# Substitutions in a nanobody against Csm2

The target is the CRISPR system Cms protein Csm2, from Campylobacterales.

Target sequence: MAYNDYRNKPNSNQGHKSGGFDKPQATIPTIILDYIKHPNLFDEIAKEVALKISKTKSTQIRNFYDYVLDLNQQSKVKAFSEVLPFVKMLNSKVAYSKSRGHSSDEFVLMMQDCIKQVDSKEKLEIFKLFFEAVIGFSKK

Starting nanobody, numbered sequentially along its chain: QLQLVESGGGLVQAGGSLRLSCTASGSAYSMGWFRQGPGKEREFVAYIDLSDGSTYYADSVKGRFTISRDNAKNTLYLQMNSLKSEDTAVYYCAANRRYFSVADVWGKGTRVTVSS

In silico complex, binder last:
């Protein structure tokens, strides 16, 4: 039985949900992990994303960066096919972090958007560099 | 030095079940299963973070396969139900000794053949 089944259960489609009122949908800037076609990736986009994810605890942001840094380092010495599943698993880890109140919706969106673009070791490195820039703009 | 020994592979009809075992000779931080079908690259199947018990599954096996651990026997299991011909592969136990990260120790594999 999968640990994450409760996260994936469909929500009821009845009118007002018990215990809730609709809240504004979280948004982040569009992230395209291609700095040649999108030269503002590590500056303007990273700064805007850093602002949007500011509700997430800085220790959580750092922890996820450390996972990405390790996976990028592993990709330099191991086949990408062995690394990619662990990159994808970060989506489950960040969803769990949100369910415990440690990560914001915006941070989950950042991770989801970036991870779905990682289809090569080159994209993984760009993801790591982007994440680094976001952390740099998040420092207080 | 960590060693991983798989067992439980064999021939099974589609729709059937098998349970794979992987006995570890030492401690691991995370463990899981990969498989390699004929003419294919090795692919992820399931993984468990032993520090908190979190489990992770490839989409192709969710709802059919269950990963679990018996701490007393130092043995990892993969319960495989509703088997399909595309599940035919050599199944490898994998572990990382120090981190939740890419495997640094591999077993020799156990063969599963699903006949239609």
């Amino acid at each position: 039985m999968a640990y994450n089944d409760y996260r994936n259960k469909p929500n009821s489609n009845q009118g007002h949900k018990s215990g809730g009122f609709d809240k504004p949908q979280a948004t982040i800037p569009t992230i395209i992990l291609d700095y040649i076609k999108h030269p503002n990736l590590f500056d303007e986009i990273a700064k805007e994303v850093a602002l949007k994810i500011s509700k997430t605890k800085s220790t959580q942001i750092r922890n996820f960066y450390d996972y990405v840094l390790d996976l990028n380092q592993q990709s330099k010495v191991k086949a990408f096919s062995e690394v990619l599943p662990f990159v994808k698993m970060l989506n489950s880890k960040v969803a769990y972090s949100k369910s415990r109140g440690h990560s914001s919706d915006e941070f989950v969106l950042m991770m989801q958007d970036c991870i779905k673009q990682v289809d090569s070791k080159e994209k993984l490195e760009i993801f790591k560099l982007f994440f680094e820039a976001v952390i740099g703009f998040s420092k207080k | 030095q960590l060693q991983l020994v798989e067992s439980g592979g064999g021939l099974v009809q589609a729709g059937g079940s098998l349970r794979l075992s992987c006995t570890a000779s030492g401690s691991a931080y995370s463990m899981g299963w990969f498989r390699q079908g004929p003419g294919k690259e090795r692919e992820f199947v399931a993984y468990i973070d032993l520090s908190d018990g979190s489990t992770y599954y490839a989409d192709s096996v969710k709802g059919r396969f269950t990963i679990s651990r018996d701490n007393a026997k130092n043995t990892l299991y993969l319960q495989m139900n509703s088997l399909k011909s595309e599940d035919t592969a050599v199944y490898y136990c994998a572990a990382n000794r120090r981190y939740f990260s890419v495997a640094d120790v591999w077993g020799k594999g156990t063969r599963v053949t699903v006949s239609s």

All structures and binding outcomes described here are computed predictions, not measurements.

## A103D

Bearing the A103D substitution, the binder is predicted to bind the target far less strongly than the starting design. Binder A103 makes a backbone hydrogen bond to target K78, whereas the variant cannot be placed reliably on the target. Aspartate can pair with lysine, but here the cost of drawing its charge out of water may outweigh that attraction. The starting design remains the running best.

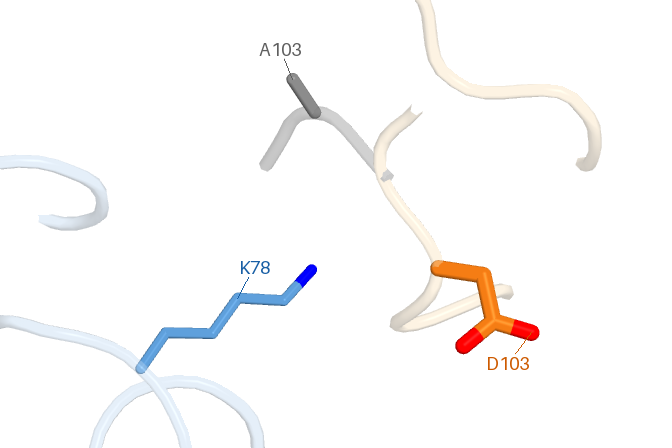
A103D laid onto the earlier design's pose beside target K78, with the old side chain in gray, the new one in orange and the target in blue. Throughout, dashed lines are the polar contacts of just the one model drawn; the text counts only contacts that most of the models share.

## A103P

Against the target, the A103P variant is predicted to perform far better than the running best. Proline rests against target F86, while the backbone hydrogen bond to target K78 disappears and binder F100 loses its own contact with F86. The proline ring plausibly offers the aromatic side chain a good nonpolar partner and stiffens the binding loop. A103P is carried forward.

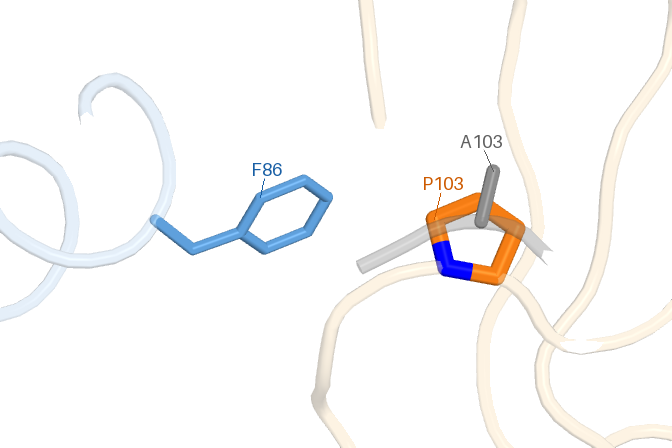
A103P beside target F86.

## F100E+S101R

F100E+S101R is expected to leave the binder holding the target far less tightly. In the running best, binder F100 lies against target M89 and K93, and binder S101 hydrogen-bonds to target D70. The variant has no dependable binding arrangement, although its new charges look complementary to K93 and D70. Lost nonpolar surface or the bulk of arginine could be responsible, and the pair is discarded.

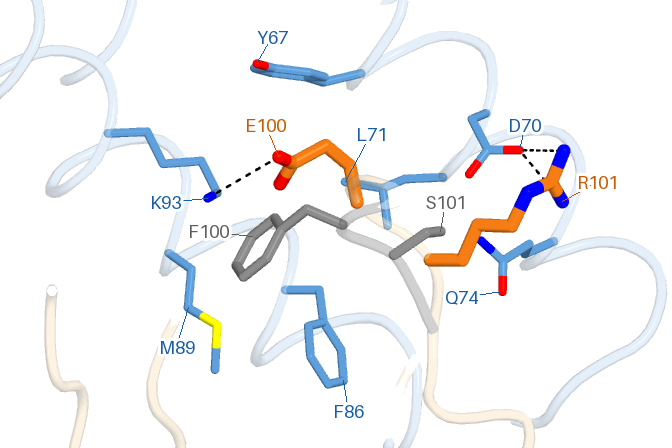
F100E+S101R among target Y67, D70, L71, Q74, F86, M89 and K93.

## V102H+P103L

Predicted affinity following V102H+P103L, with the running best as reference, falls sharply. Binder V102 normally nestles among target K78, V83 and F86, with binder P103 also against F86. After the change, the binder's position becomes uncertain. Histidine is larger and more polar than valine, and leucine removes the backbone restraint of proline, so either could disturb the fit. Neither is kept.

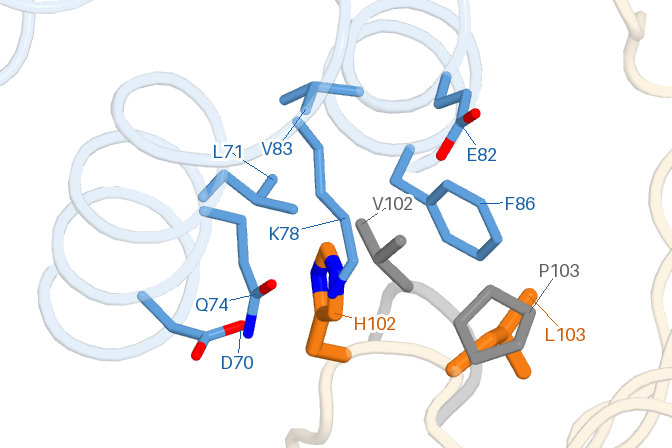
V102H+P103L laid onto the earlier design's pose, with target D70, L71, Q74, K78, E82, V83 and F86.

## S30G

With S30G, the binder is predicted to bind more strongly. Neither serine nor glycine keeps a consistent contact with the target, but the binder shifts its position. Binder F100 regains target F86 and reaches L90, and the backbone of binder P103 hydrogen-bonds to target K78. The effect appears indirect, perhaps because glycine permits a backbone shape that seats the neighboring loop better. S30G joins A103P in the running best.

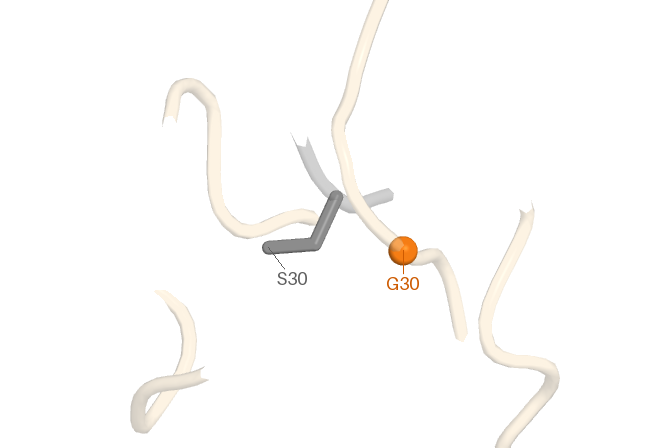
S30G, with no target residue close enough to be drawn.

## V102K

The V102K variant is computed to perform far worse against the target than the running best. Binder V102 sits among target Q74, K78, V83 and F86, and with lysine no reliable complex emerges. A long, positively charged side chain probably suits neither the nonpolar part of this site nor the charge of K78. Valine stays.

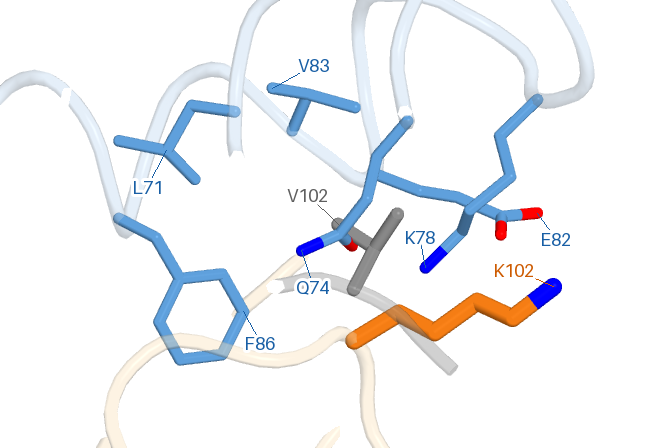
V102K among target L71, Q74, K78, E82, V83 and F86.

## S101K

In the prediction, S101K leaves the binder attached less tightly. The hydrogen bond from binder S101 to target D70 gives way to glancing contacts with target D70 and F86. No salt bridge forms despite the opposite charges, which suggests that lysine is too long to engage an acid that a short hydroxyl side chain already reaches. Serine is retained.

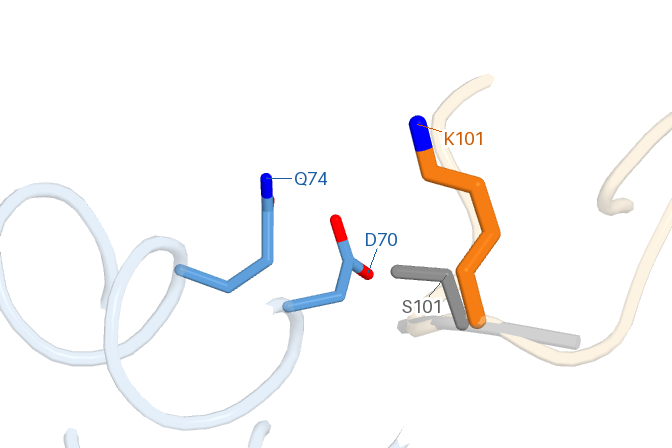
S101K beside target D70 and Q74.

## Y47W

Modelled affinity following Y47W stays about level with that of the running best. Tryptophan covers target F86 and M89 as tyrosine does, so this nonpolar surface seems to accept either aromatic side chain. Elsewhere, binder R98 gains a salt bridge to target D70, and binder Y99 meets target Y67 and hydrogen-bonds to K93, while binder F34 loses target F86. These exchanges bring no clear advantage, and Y47W is not adopted.

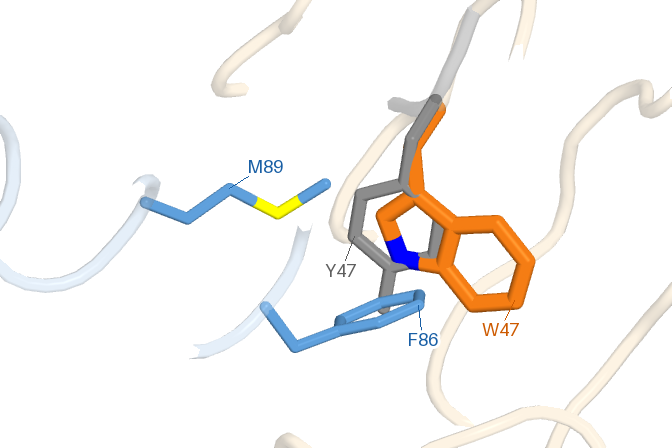
Y47W beside target F86 and M89.

## Y29W+S101D

Bearing Y29W+S101D, the binder is predicted to bind less strongly. Binder Y29 grazes target K93, whereas tryptophan makes no lasting contact. Binder D101 touches target Q74 but sets a negative charge next to target D70, where serine made a hydrogen bond. Binder Y99 gains target Y67, and binder F34 loses target F86. Repulsion between the acids is a likely cause, although the effect of Y29W is not separated from it. Both substitutions are dropped.

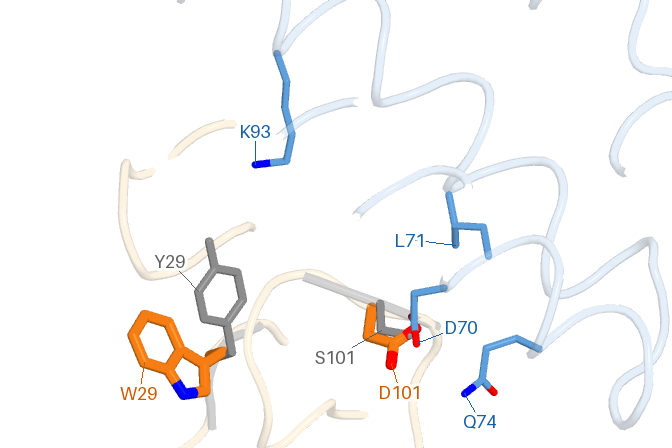
Y29W+S101D with target D70, L71, Q74 and K93.

## V102I

Against the target, the V102I variant is predicted to fare far worse than the running best. Isoleucine meets the same target residues as valine: Q74, K78, V83 and F86. Around it, however, binder F34 and F100 lose F86, and binder P103 loses its backbone hydrogen bond to K78. A salt bridge from binder R98 to target D70 and a contact from binder Y99 to target Y67 do not compensate.

One extra methylene group may be enough to wedge the loop out of its seat. A tight size limit would also fit the results with lysine and with the histidine-containing pair. Valine again stays.

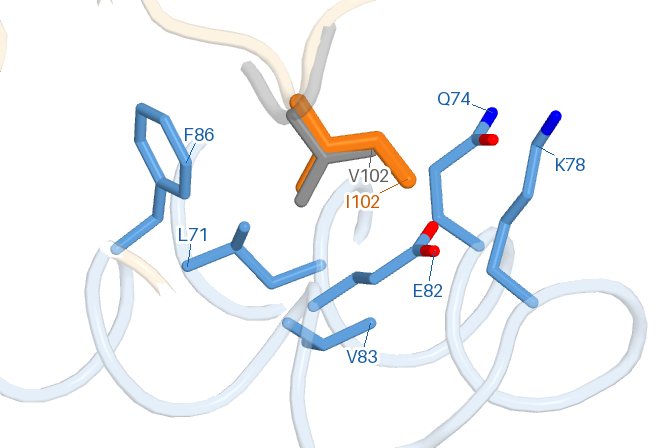
V102I among target L71, Q74, K78, E82, V83 and F86.

## N96S+F100L

N96S+F100L is expected to leave the binder gripping the target more tightly. Binder N96 has no persistent contact, and serine only brushes target F86. Binder F100 spans target Y67, F86, M89, L90 and K93, of which leucine keeps just Y67 and K93. The binder shifts, however: its D52 forms a salt bridge with target K93, and its Y56 trades simple contact with target S92 for hydrogen bonds to S92 and K93.

The smaller side chains may let the binder settle where these polar partners align, though neither substitution can be credited alone. Both enter the running best.

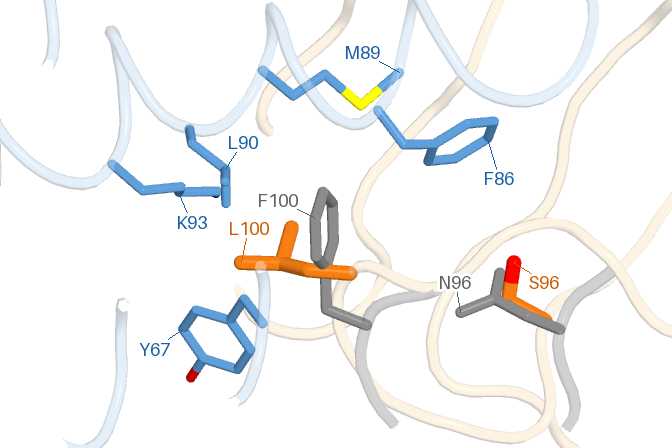
N96S+F100L among target Y67, F86, M89, L90 and K93.

## D49G+Y56N

Computed affinity following D49G+Y56N drops far below that of the running best. Glycine removes the salt bridge from binder D49 to target K93. Asparagine at binder position 56 still touches target M89 but lacks the tyrosine's hydrogen bonds to target S92 and K93, presumably because it is too short. Together the losses suggest that the polar network around K93 matters, and the pair is rejected.

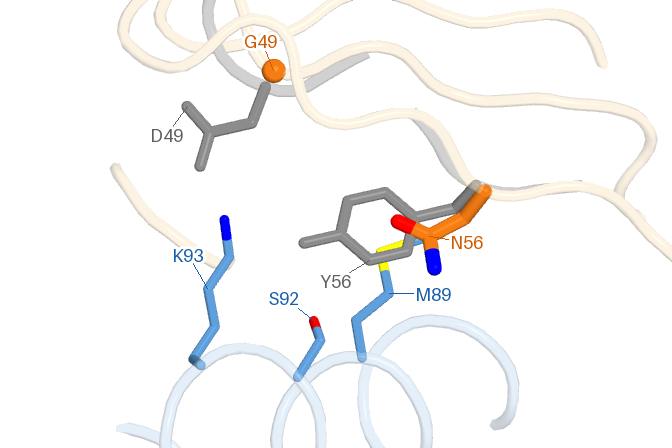
D49G+Y56N beside target M89, S92 and K93.

## Y47L+L100Y

Carrying Y47L+L100Y, the binder is predicted to bind far less strongly. Binder L47 retains the contacts with target F86 and M89. Binder Y100 keeps target Y67 and K93, adds M89 and L90, and hydrogen-bonds to the backbone of F86 and L90. Further hydrogen bonds join binder Y99 to target K93, and binder S101 and the V102 backbone to target Q74.

Meanwhile the binder's framework gives ground: F34 loses target F86, F44 loses target M89, and R42 loses its salt bridge to target E82. Gains in the loop may thus come at the framework's expense, whether through the bulk of Y100 or the missing ring at position 47. The running best is unchanged.

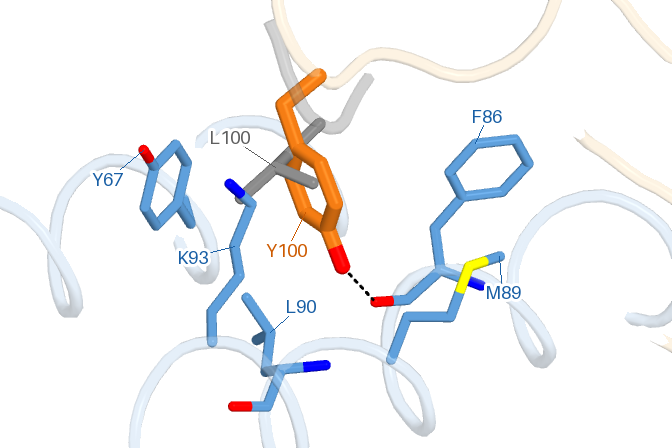
L100Y among target Y67, F86, M89, L90 and K93.

## S101T

The S101T variant is predicted to perform about on par with the running best. Threonine preserves the hydrogen bond from binder position 101 to target D70. Taken with the lysine and aspartate variants, this suggests that a short side chain with a hydroxyl is what suits the site. The added methyl group offers no evident benefit, and serine is kept.

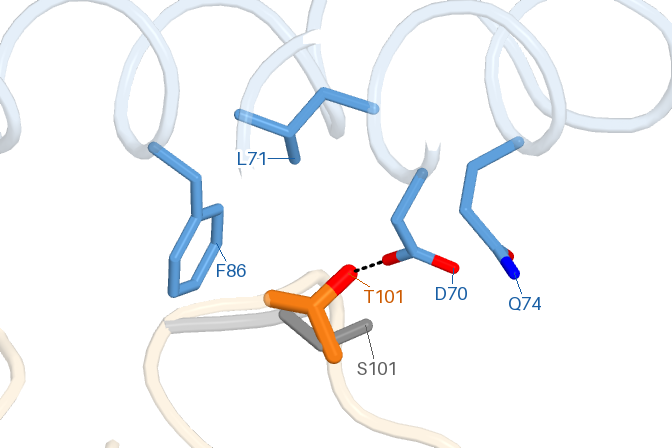
S101T among target D70, L71, Q74 and F86.

## S54E+D104Y

As modelled, S54E+D104Y leaves the binder bound far less tightly. Binder S54 only skims target K93, whereas glutamate lies along target R7 and forms a salt bridge with it. Binder D104 lightly touches target K78, and tyrosine finds no stable partner. Binder F34 and R42 both lose target E82, binder Y56 exchanges its hydrogen bond to target S92 for simple contact, and binder L100 gains target M89.

Target R7 lies in a probably flexible terminal segment, so pairing with it may be a poor exchange for the salt bridge to E82. Removing an acid near K78 could also contribute. Neither substitution is kept.

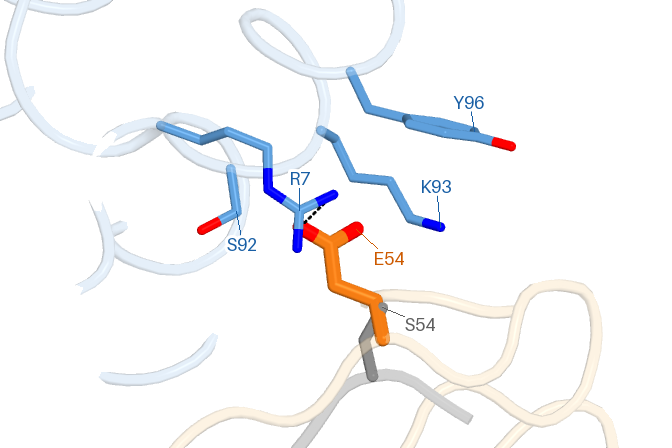
S54E with target R7, S92, K93 and Y96.

## S30G+N96S+F100L+A103P

The best design overall carries S30G+N96S+F100L+A103P. It is predicted to bind far better than the starting nanobody, and its interface is modelled with confidence.

Final sequence: QLQLVESGGGLVQAGGSLRLSCTASGSAYGMGWFRQGPGKEREFVAYIDLSDGSTYYADSVKGRFTISRDNAKNTLYLQMNSLKSEDTAVYYCAASRRYLSVPDVWGKGTRVTVSS

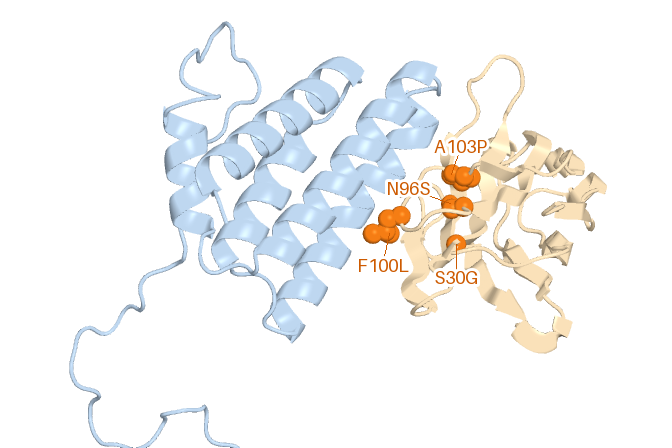
The whole final complex, with the target in pale blue, the binder in pale orange and the side chains that differ from the start as orange spheres.

## What the target asks of a binder

The predictions favor a binder that covers the nonpolar helical surface around target P85, F86 and M89, using aromatic residues at binder positions 34, 44 and 47 and proline at 103. Tyrosine and tryptophan serve about equally at 47. In the binding loop they favor compact side chains: valine at 102, serine or threonine at 101 facing target D70, and leucine at 100 together with serine at 96. Glycine at binder position 30 appears to help indirectly.

Around this center, they favor keeping binder D49, D52 and Y56 on target K93, binder R42 on target E82, and the backbone of binder P103 on target K78. They disfavor the charged residues tried at binder positions 101 to 103, even a small enlargement of V102, and new contacts gained at the cost of the framework's hold on target E82 and F86.